The binding site on this Paenibacillus metallophosphoesterase mixes methionines, aromatic rings and aliphatic side chains with charged and polar groups, across both strands and helices. A binder has to cover greasy surface without stranding polar groups that give up their water. The design here is an 82-residue minibinder. Every structure and every effect on binding is a computer prediction, not a measurement.

Target sequence: MKLETILQDVHYIQQEGHVVSDMNGDKVMMSIQSGKYYNLGRTGGRIWELLADGNTISEIVNILSAEYSIDQSTCGQQVELFMNSLLKEGLIKQKED

Starting binder: SNNKMRRFFKFLKRKYKEYRRQGLSEEEALVEVGELAIETAEEFFPEDEPDEFLKEDEDDDKDDPVLRRVALAATAAVAAAQ

Computed backbone of the complex, before any changes:
Amino acid sequence: MKLETILQDVHYIQQEGHVVSDMNGDKVMMSIQSGKYYNLGRTGGRIWELLADGNTISEIVNILSAEYSIDQSTCGQQVELFMNSLLKEGLIKQKED
Amino acid sequence: SNNKMRRFFKFLKRKYKEYRRQGLSEEEALVEVGELAIETAEEFFPEDEPDEFLKEDEDDDKDDPVLRRVALAATAAVAAAQ
Repeated sequence: MKLETILQDVHYIQQEGHVVSDMNGDKVMMSIQSGKYYNLGRTGGRIWELLADGNTISEIVNILSAEYSIDQSTCGQQVELFMNSLLKEGLIKQKED
Repeated sequence: SNNKMRRFFKFLKRKYKEYRRQGLSEEEALVEVGELAIETAEEFFPEDEPDEFLKEDEDDDKDDPVLRRVALAATAAVAAAQ
């Protein structure tokens, strides 16, 4: 059951423990602990980059909507779904204040 | 995740097994796979992606230890080449 929700005012940051490579624009990632591998793609890879030092979903949506020329409501829905998936897989966490 | 990554790693696994049949040790075969991954990644991940604003959920997690070892070697080799 997926009940986790990305909180608007929380900074999220990458978890450690993964090997990451750029395969011609796609971010391909492998969890050392679980052995799972993920293709984040180009857009998901960009979201991943924005989580390197910590960010809120609002900040990520602002950046991506400008970069892709997409309205913030549509962008926000897609970013939230993607970040929820990352959180469920244990690939990101809440950053401590 | 998507079909191109699965096709890539399965291609590399097939090559790994061919190297093993040729007499290479596991370690030697993984080195060759890593070099092959660097050389062929562009072919398996073409740059045409005009609308890549889709969630990348991969739920096709198969328990294949050889494939995982090959995938790790390939991912690490490509990362190191960058």

Each round mutates the incumbent, the best design so far, and is judged against it.

Round 1 is M5F/A76L. Binder Met5 lies against target Val28, Tyr37, Tyr38 and Asn39, while Ala76 grazes Val19. Predicted affinity falls. Leu76 meets target Val19, but Phe5 leaves both tyrosines for Met23, Asp26 and Lys27. The rigid ring may suit this spot less well than flexible methionine.

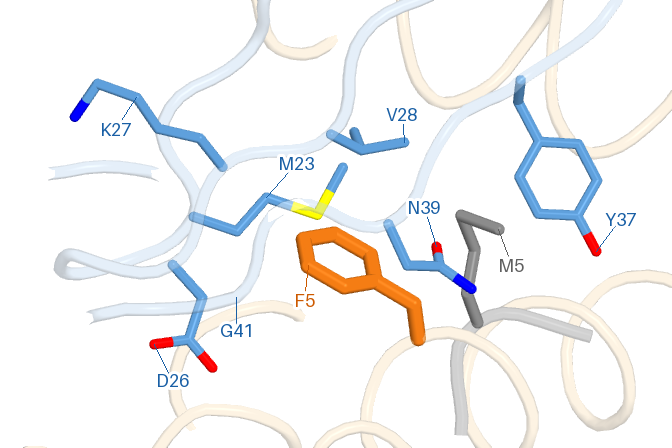
M5F near target Met23, Val28 and Tyr37, with the old side chain gray, the new one orange and target residues blue. These views use one predicted model apiece and draw its polar contacts as dashes; a bond that most other predictions lack is treated as absent in the text.

Round 2 combines E47R/F53P/A71N. Binder Glu47 brushes target Asn24, Phe53 rests on Thr43, Ile70, Cys75 and Gln78, and Ala71 sits against Met30 and Tyr37. The variant is predicted to bind much worse, with no reliable placement on the target. Losing a ring and putting an amide on nonpolar surface are both plausible costs.

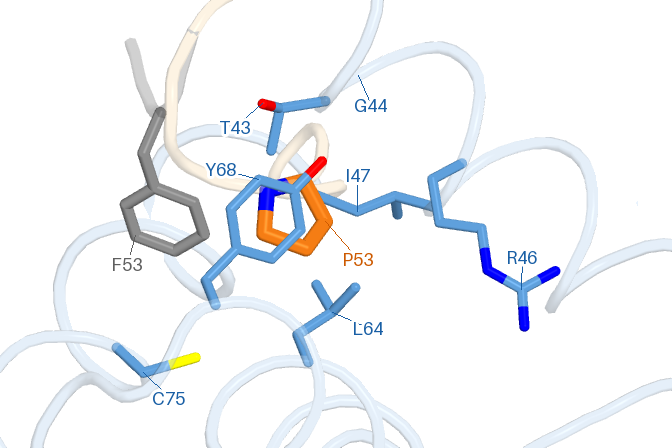
F53P overlaid on the incumbent's pose, near target Thr43, Tyr68 and Cys75.

In round 3, K4L/E49L/E52L replaces binder Lys4, salt-bridged to target Asp26, and glutamates that skim Arg42, Gly41 and Thr43. The calculation strongly disfavors it and finds no dependable binding mode. Leucine cannot keep the salt bridge, which may be part of the cost.

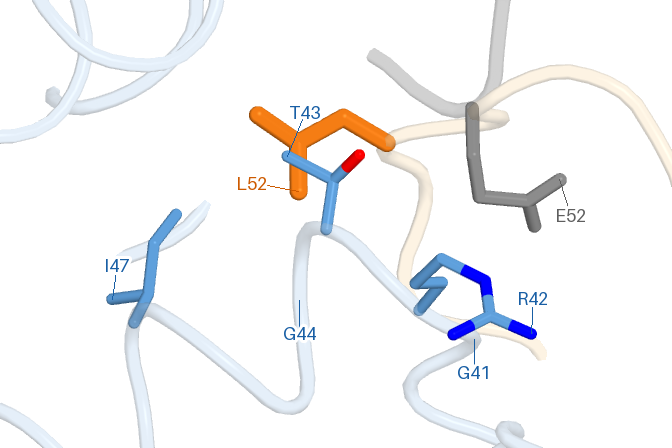
E52L overlaid on the incumbent's pose, near target Gly41, Arg42 and Thr43.

Round 4 tries K55S/D61H/A76S. Binder Lys55 and Asp61 have no lasting target contact, and Ala76 only grazes target Val19. Predicted affinity drops steeply and the pose becomes uncertain, which such sparse contacts do not explain.

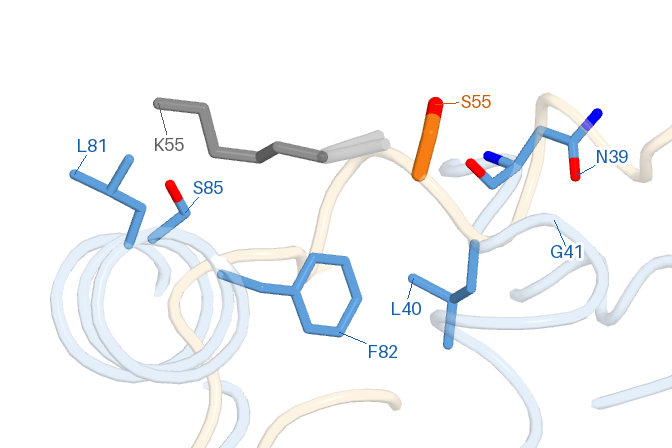
K55S overlaid on the incumbent's pose, near target Leu40, Phe82 and Ser85.

Round 5, M5Y/F9R, changes binder Met5 and Phe9, which share target Val28 and Tyr37; Phe9 also reaches Met23. The pair is predicted to be very harmful. The pose shifts, and although Tyr5 keeps methionine's partners, Arg9 retains only target Tyr37. A charged group probably covers this greasy patch poorly.

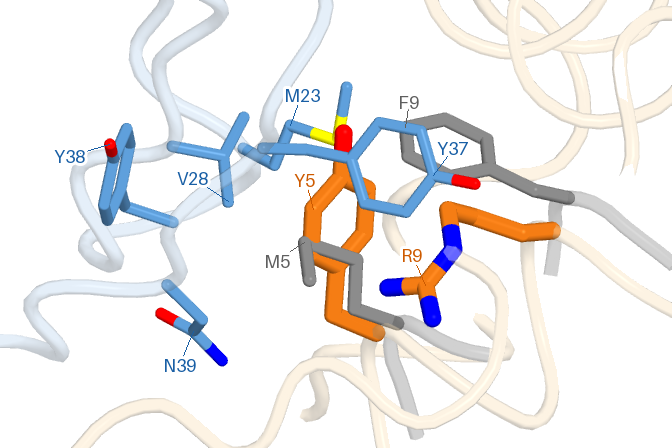
M5Y/F9R beside target Met23, Val28 and Tyr37.

Round 6 makes F45Y/E52Q. Binder Phe45 covers target Met23, Asp26 and Val28 and hydrogen-bonds through its backbone to Asn24, while Glu52 skims Gly41 and Thr43. Predicted affinity falls sharply. Tyr45 keeps the same partners and Gln52 still brushes target Thr43, though binder Phe9 loses Met23. These small differences hardly account for the drop.

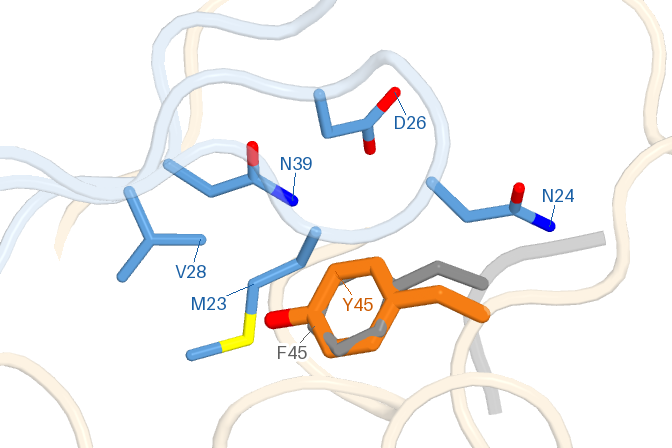
F45Y beside target Met23, Asn24, Asp26 and Val28.

Round 7 applies M5F/E49D/L72R. Binder Met5 lies on the target's Val28 and Tyr37 patch, Glu49 brushes Arg42, and Leu72 rests on Met30. The result is predicted to bind far worse, and no pose can be trusted. Arginine against methionine could add to any cost of the ring at position 5.

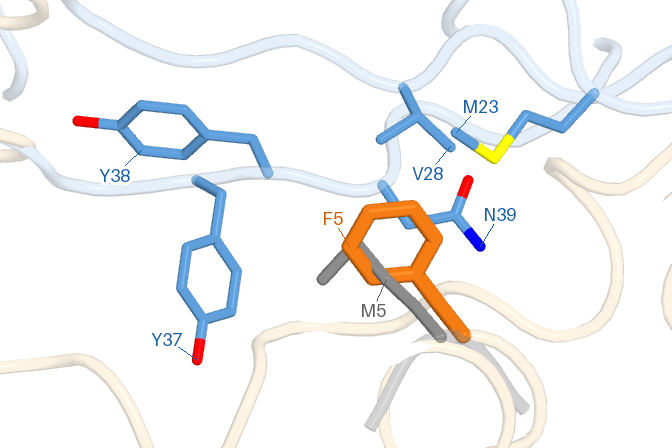
M5F overlaid on the incumbent's pose, near target Val28, Tyr37 and Tyr38.

In round 8, F8L/E52T/T75Q alters binder Phe8 on target Met23, Glu52 at the edge of Gly41 and Thr43, and Thr75 on Val19. It is heavily disfavored by the calculation, which cannot place it with confidence. Less cover for target Met23 and a long polar side chain near Val19 may both hurt.

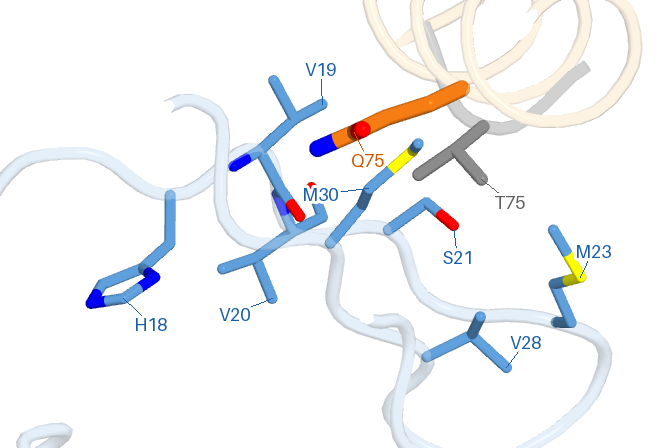
T75Q overlaid on the incumbent's pose, near target Val19, Val28 and Met30.

Round 9 is F9M/E42H/E52G. Binder Phe9 spans target Met23, Val28 and Tyr37, Glu42 leans on Asn24, and Glu52 skims Gly41 and Thr43. The set is predicted to be harmful. Met9, His42 and Gly52 only graze target Met23, Asn24 and Thr43, respectively, and binder Met5 loses Tyr38. As with arginine, the thinner contact suggests that position 9 needs a broad ring.

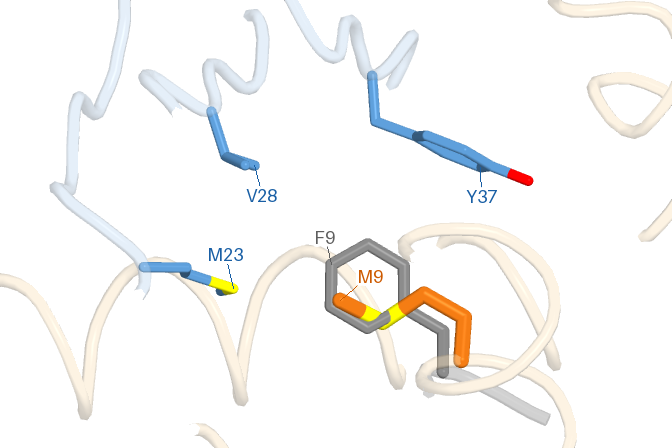
F9M beside target Met23, Val28 and Tyr37.

Round 10 brings S1E/D57Y. Binder Ser1 brushes target Asn39, and Asp57 has no steady partner. Predicted affinity rises sharply, and this becomes the incumbent. Glu1 makes no lasting contact, but Tyr57 lies against target Tyr38, Leu40, Phe82, Ser85 and Leu86. Binder Glu58 gains a backbone hydrogen bond with target Asn39, and Asp59 meets Tyr38, though close to the like charge of Glu89. Covering a further hydrophobic patch is the likely benefit, although neither mutation is tested alone.

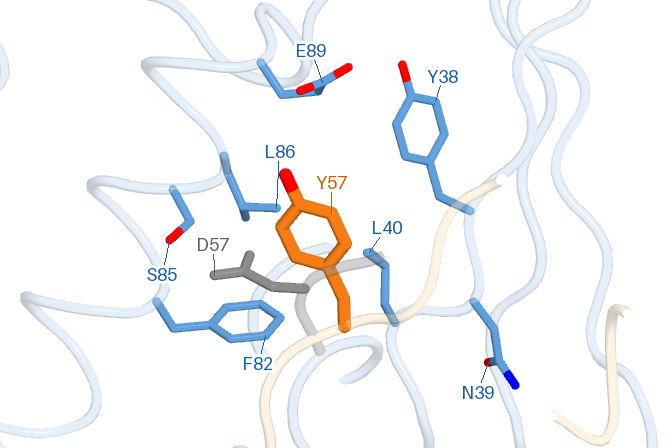
D57Y beside target Tyr38, Leu40, Phe82 and Leu86.

Round 11, E56M/E58I, replaces binder Glu56, which has no stable contact, and Glu58, backbone-bonded to target Asn39. The variant is predicted to bind better and is carried forward. Met56 settles on target Leu40, Phe82 and Leu86, and Ile58 on Tyr38 and Glu89. Binder Tyr57 leaves target Tyr38 and Leu40 and takes over the backbone bond with Asn39, while Asp59 forms one with Tyr37. The binder strand appears to shift register, pairing with the target's strand while nonpolar side chains face the patch.

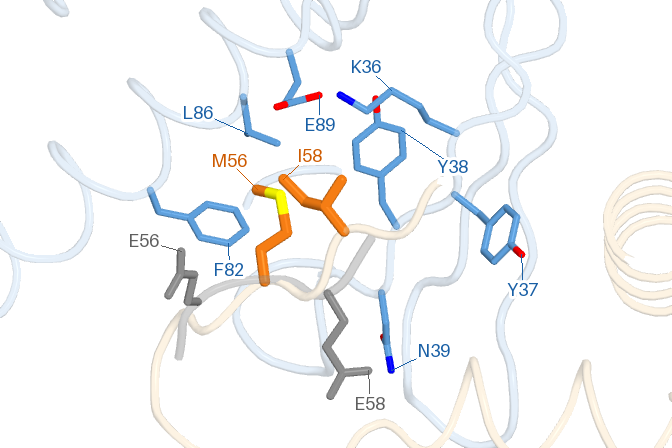
E56M/E58I beside target Tyr38, Phe82, Leu86 and Glu89.

Round 12 tries M5Y/D59M/R68V. Binder Met5 lies on target Val28, Tyr37, Tyr38 and Asn39, Asp59 pairs with Tyr37, and Arg68 hydrogen-bonds to the Ser34 backbone and touches Gly35. A large fall in affinity is predicted. Met59 preserves the pairing and Val68 moves to target Met30, but Tyr5 keeps only Asn39. Lost packing at position 5 is a plausible cause.

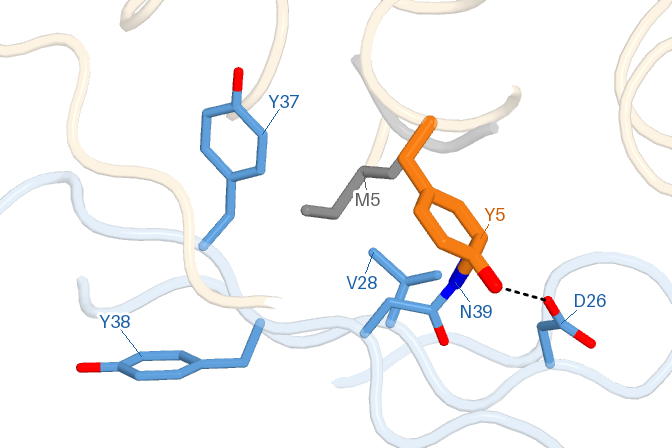
M5Y beside target Val28, Tyr37, Tyr38 and Asn39.

In round 13, E42P/R68Q changes binder Glu42, against target Asn24, and Arg68, on Ser34 and Gly35. The pair is predicted to be harmless but no real gain, so the incumbent stays. Pro42 just brushes target Asn24, and Gln68 skims Met30, Gly35 and Tyr37. The arginine's hydrogen bond therefore seems dispensable and is unlikely to explain round 12 alone.

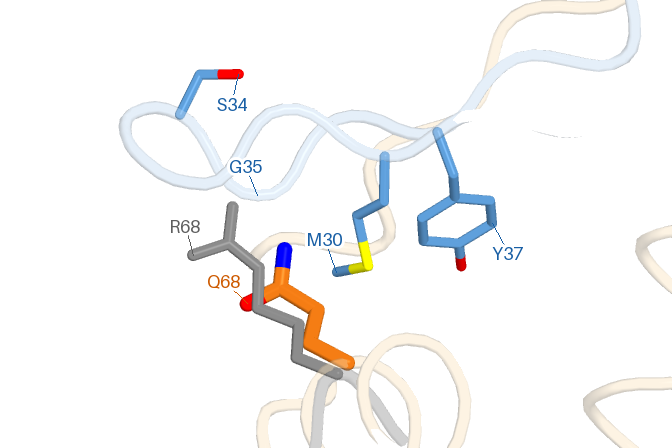
R68Q beside target Met30, Ser34, Gly35 and Tyr37.

Round 14 makes A41I/D59Y/T75I. Binder Ala41 has no steady contact, Asp59 pairs with target Tyr37, and Thr75 touches Val19. The calculation favors the trio, which becomes the incumbent. Ile41 reaches target Met23, Tyr59 keeps the pairing and packing with Tyr37, and Ile75 spreads over Val19, Val28, Met29 and Met30. Binder Asp51 also gains hydrogen bonds to the backbone of target Arg42 and Thr43. Fuller nonpolar coverage probably helps, but the credit cannot be divided.

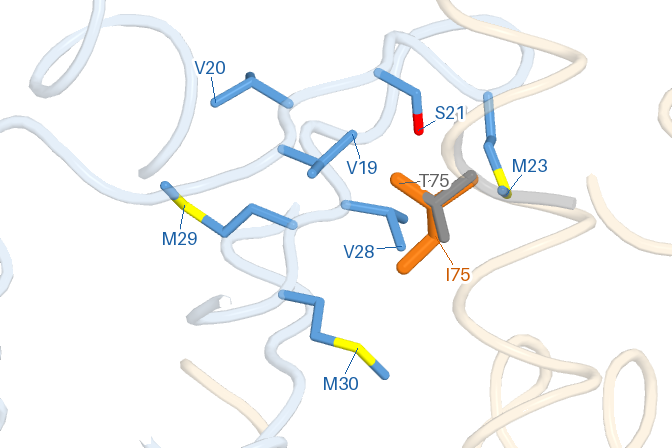
T75I beside target Val19, Val28, Met29 and Met30.

Round 15 is I41L/E42K/D61N. Binder Ile41 rests on target Met23, Glu42 now only grazes Asn24, and Asp61 hydrogen-bonds to and lies against Tyr37. Predicted affinity falls. Leu41 and Lys42 keep similar contacts, while Asn61 touches target Tyr37 without the hydrogen bond. Binder Leu54 also loses its backbone bond to target Thr43 and its contact with Leu64. These losses may explain the decline.

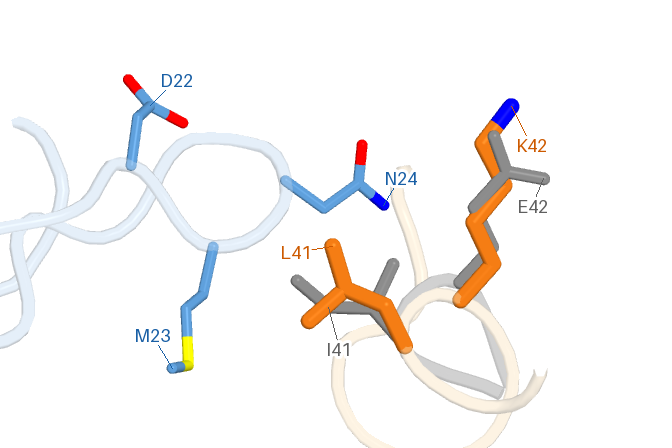
I41L/E42K beside target Asp22, Met23 and Asn24.

Round 16, M56Y/A79H, alters binder Met56, on target Leu40, Phe82, Ser85 and Leu86, and Ala79, against Ser21. It is predicted to be very harmful and yields no credible pose. Either larger side chain could crowd its site.

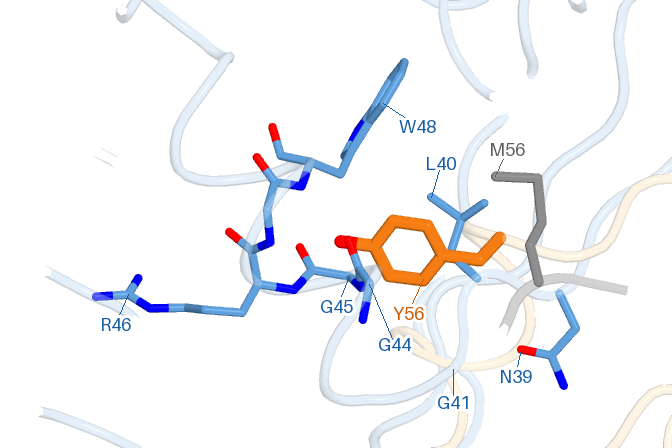
M56Y overlaid on the incumbent's pose, near target Asn39, Leu40 and Gly41.

Round 17 combines F53P/M56F. Binder Phe53 lies on target Thr43, Tyr68, Ile70 and Gln78, and Met56 on the patch around Phe82. The variant is predicted to bind worse. Phe56 keeps methionine's partners and adds target Tyr38 and Glu89, so a ring can fit here. Pro53, however, has no lasting contact, and binder Leu54 loses target Leu64 and its backbone bond to Thr43. Loosening this loop probably outweighs any gain.

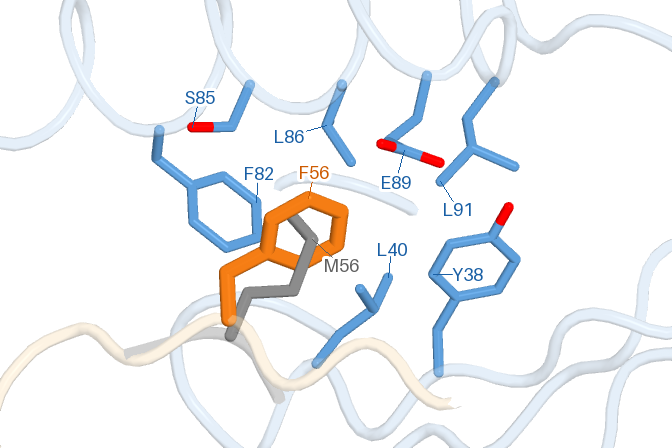
M56F beside target Tyr38, Leu40, Phe82 and Leu86.

The best design is that of round 14, carrying S1E/A41I/E56M/D57Y/E58I/D59Y/T75I. It is predicted to bind far better than the start, with a confidently modelled interface.

Final binder: ENNKMRRFFKFLKRKYKEYRRQGLSEEEALVEVGELAIETIEEFFPEDEPDEFLKMYIYDDKDDPVLRRVALAAIAAVAAAQ

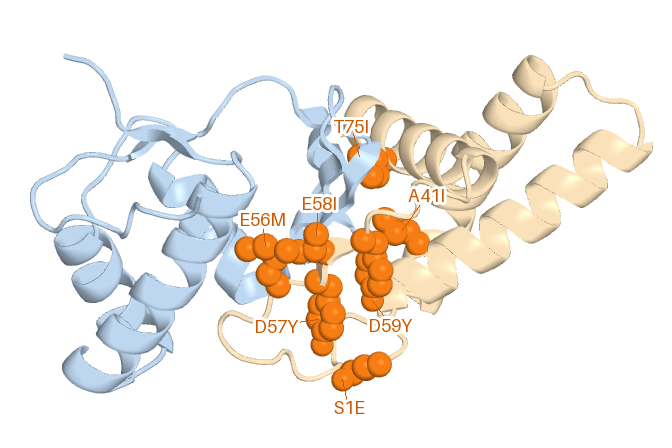
The whole final complex, with the target pale blue, the binder pale orange and side chains that differ from the start as orange spheres.

The predictions favor a binder that covers two hydrophobic areas and pairs with the strand between them. On the target's Val19, Met23, Val28, Met30 and Tyr37 face, they favor methionine at binder position 5, phenylalanine at 8, 9 and 45, isoleucine at 41 and 75, leucine at 72 and alanine at 71 and 79. On the helical side, binder Phe53, Leu54 and Met56 cover target Tyr68, Ile70, Leu64, Phe82 and Leu86, with Ile58 on Tyr38. Binder Tyr57 and Tyr59 supply backbone bonds to target Asn39 and Tyr37. The binder's Lys4 salt bridge to target Asp26 and Asp61 hydrogen bond to Tyr37 look worth keeping, while positions 42 and 68 seem more forgiving.

The calculations disfavor variants with rings at binder position 5, proline at 53, or charged or polar replacements at 9, 71, 72 and 75. Because every mutation comes with others, these preferences are inferences from combinations.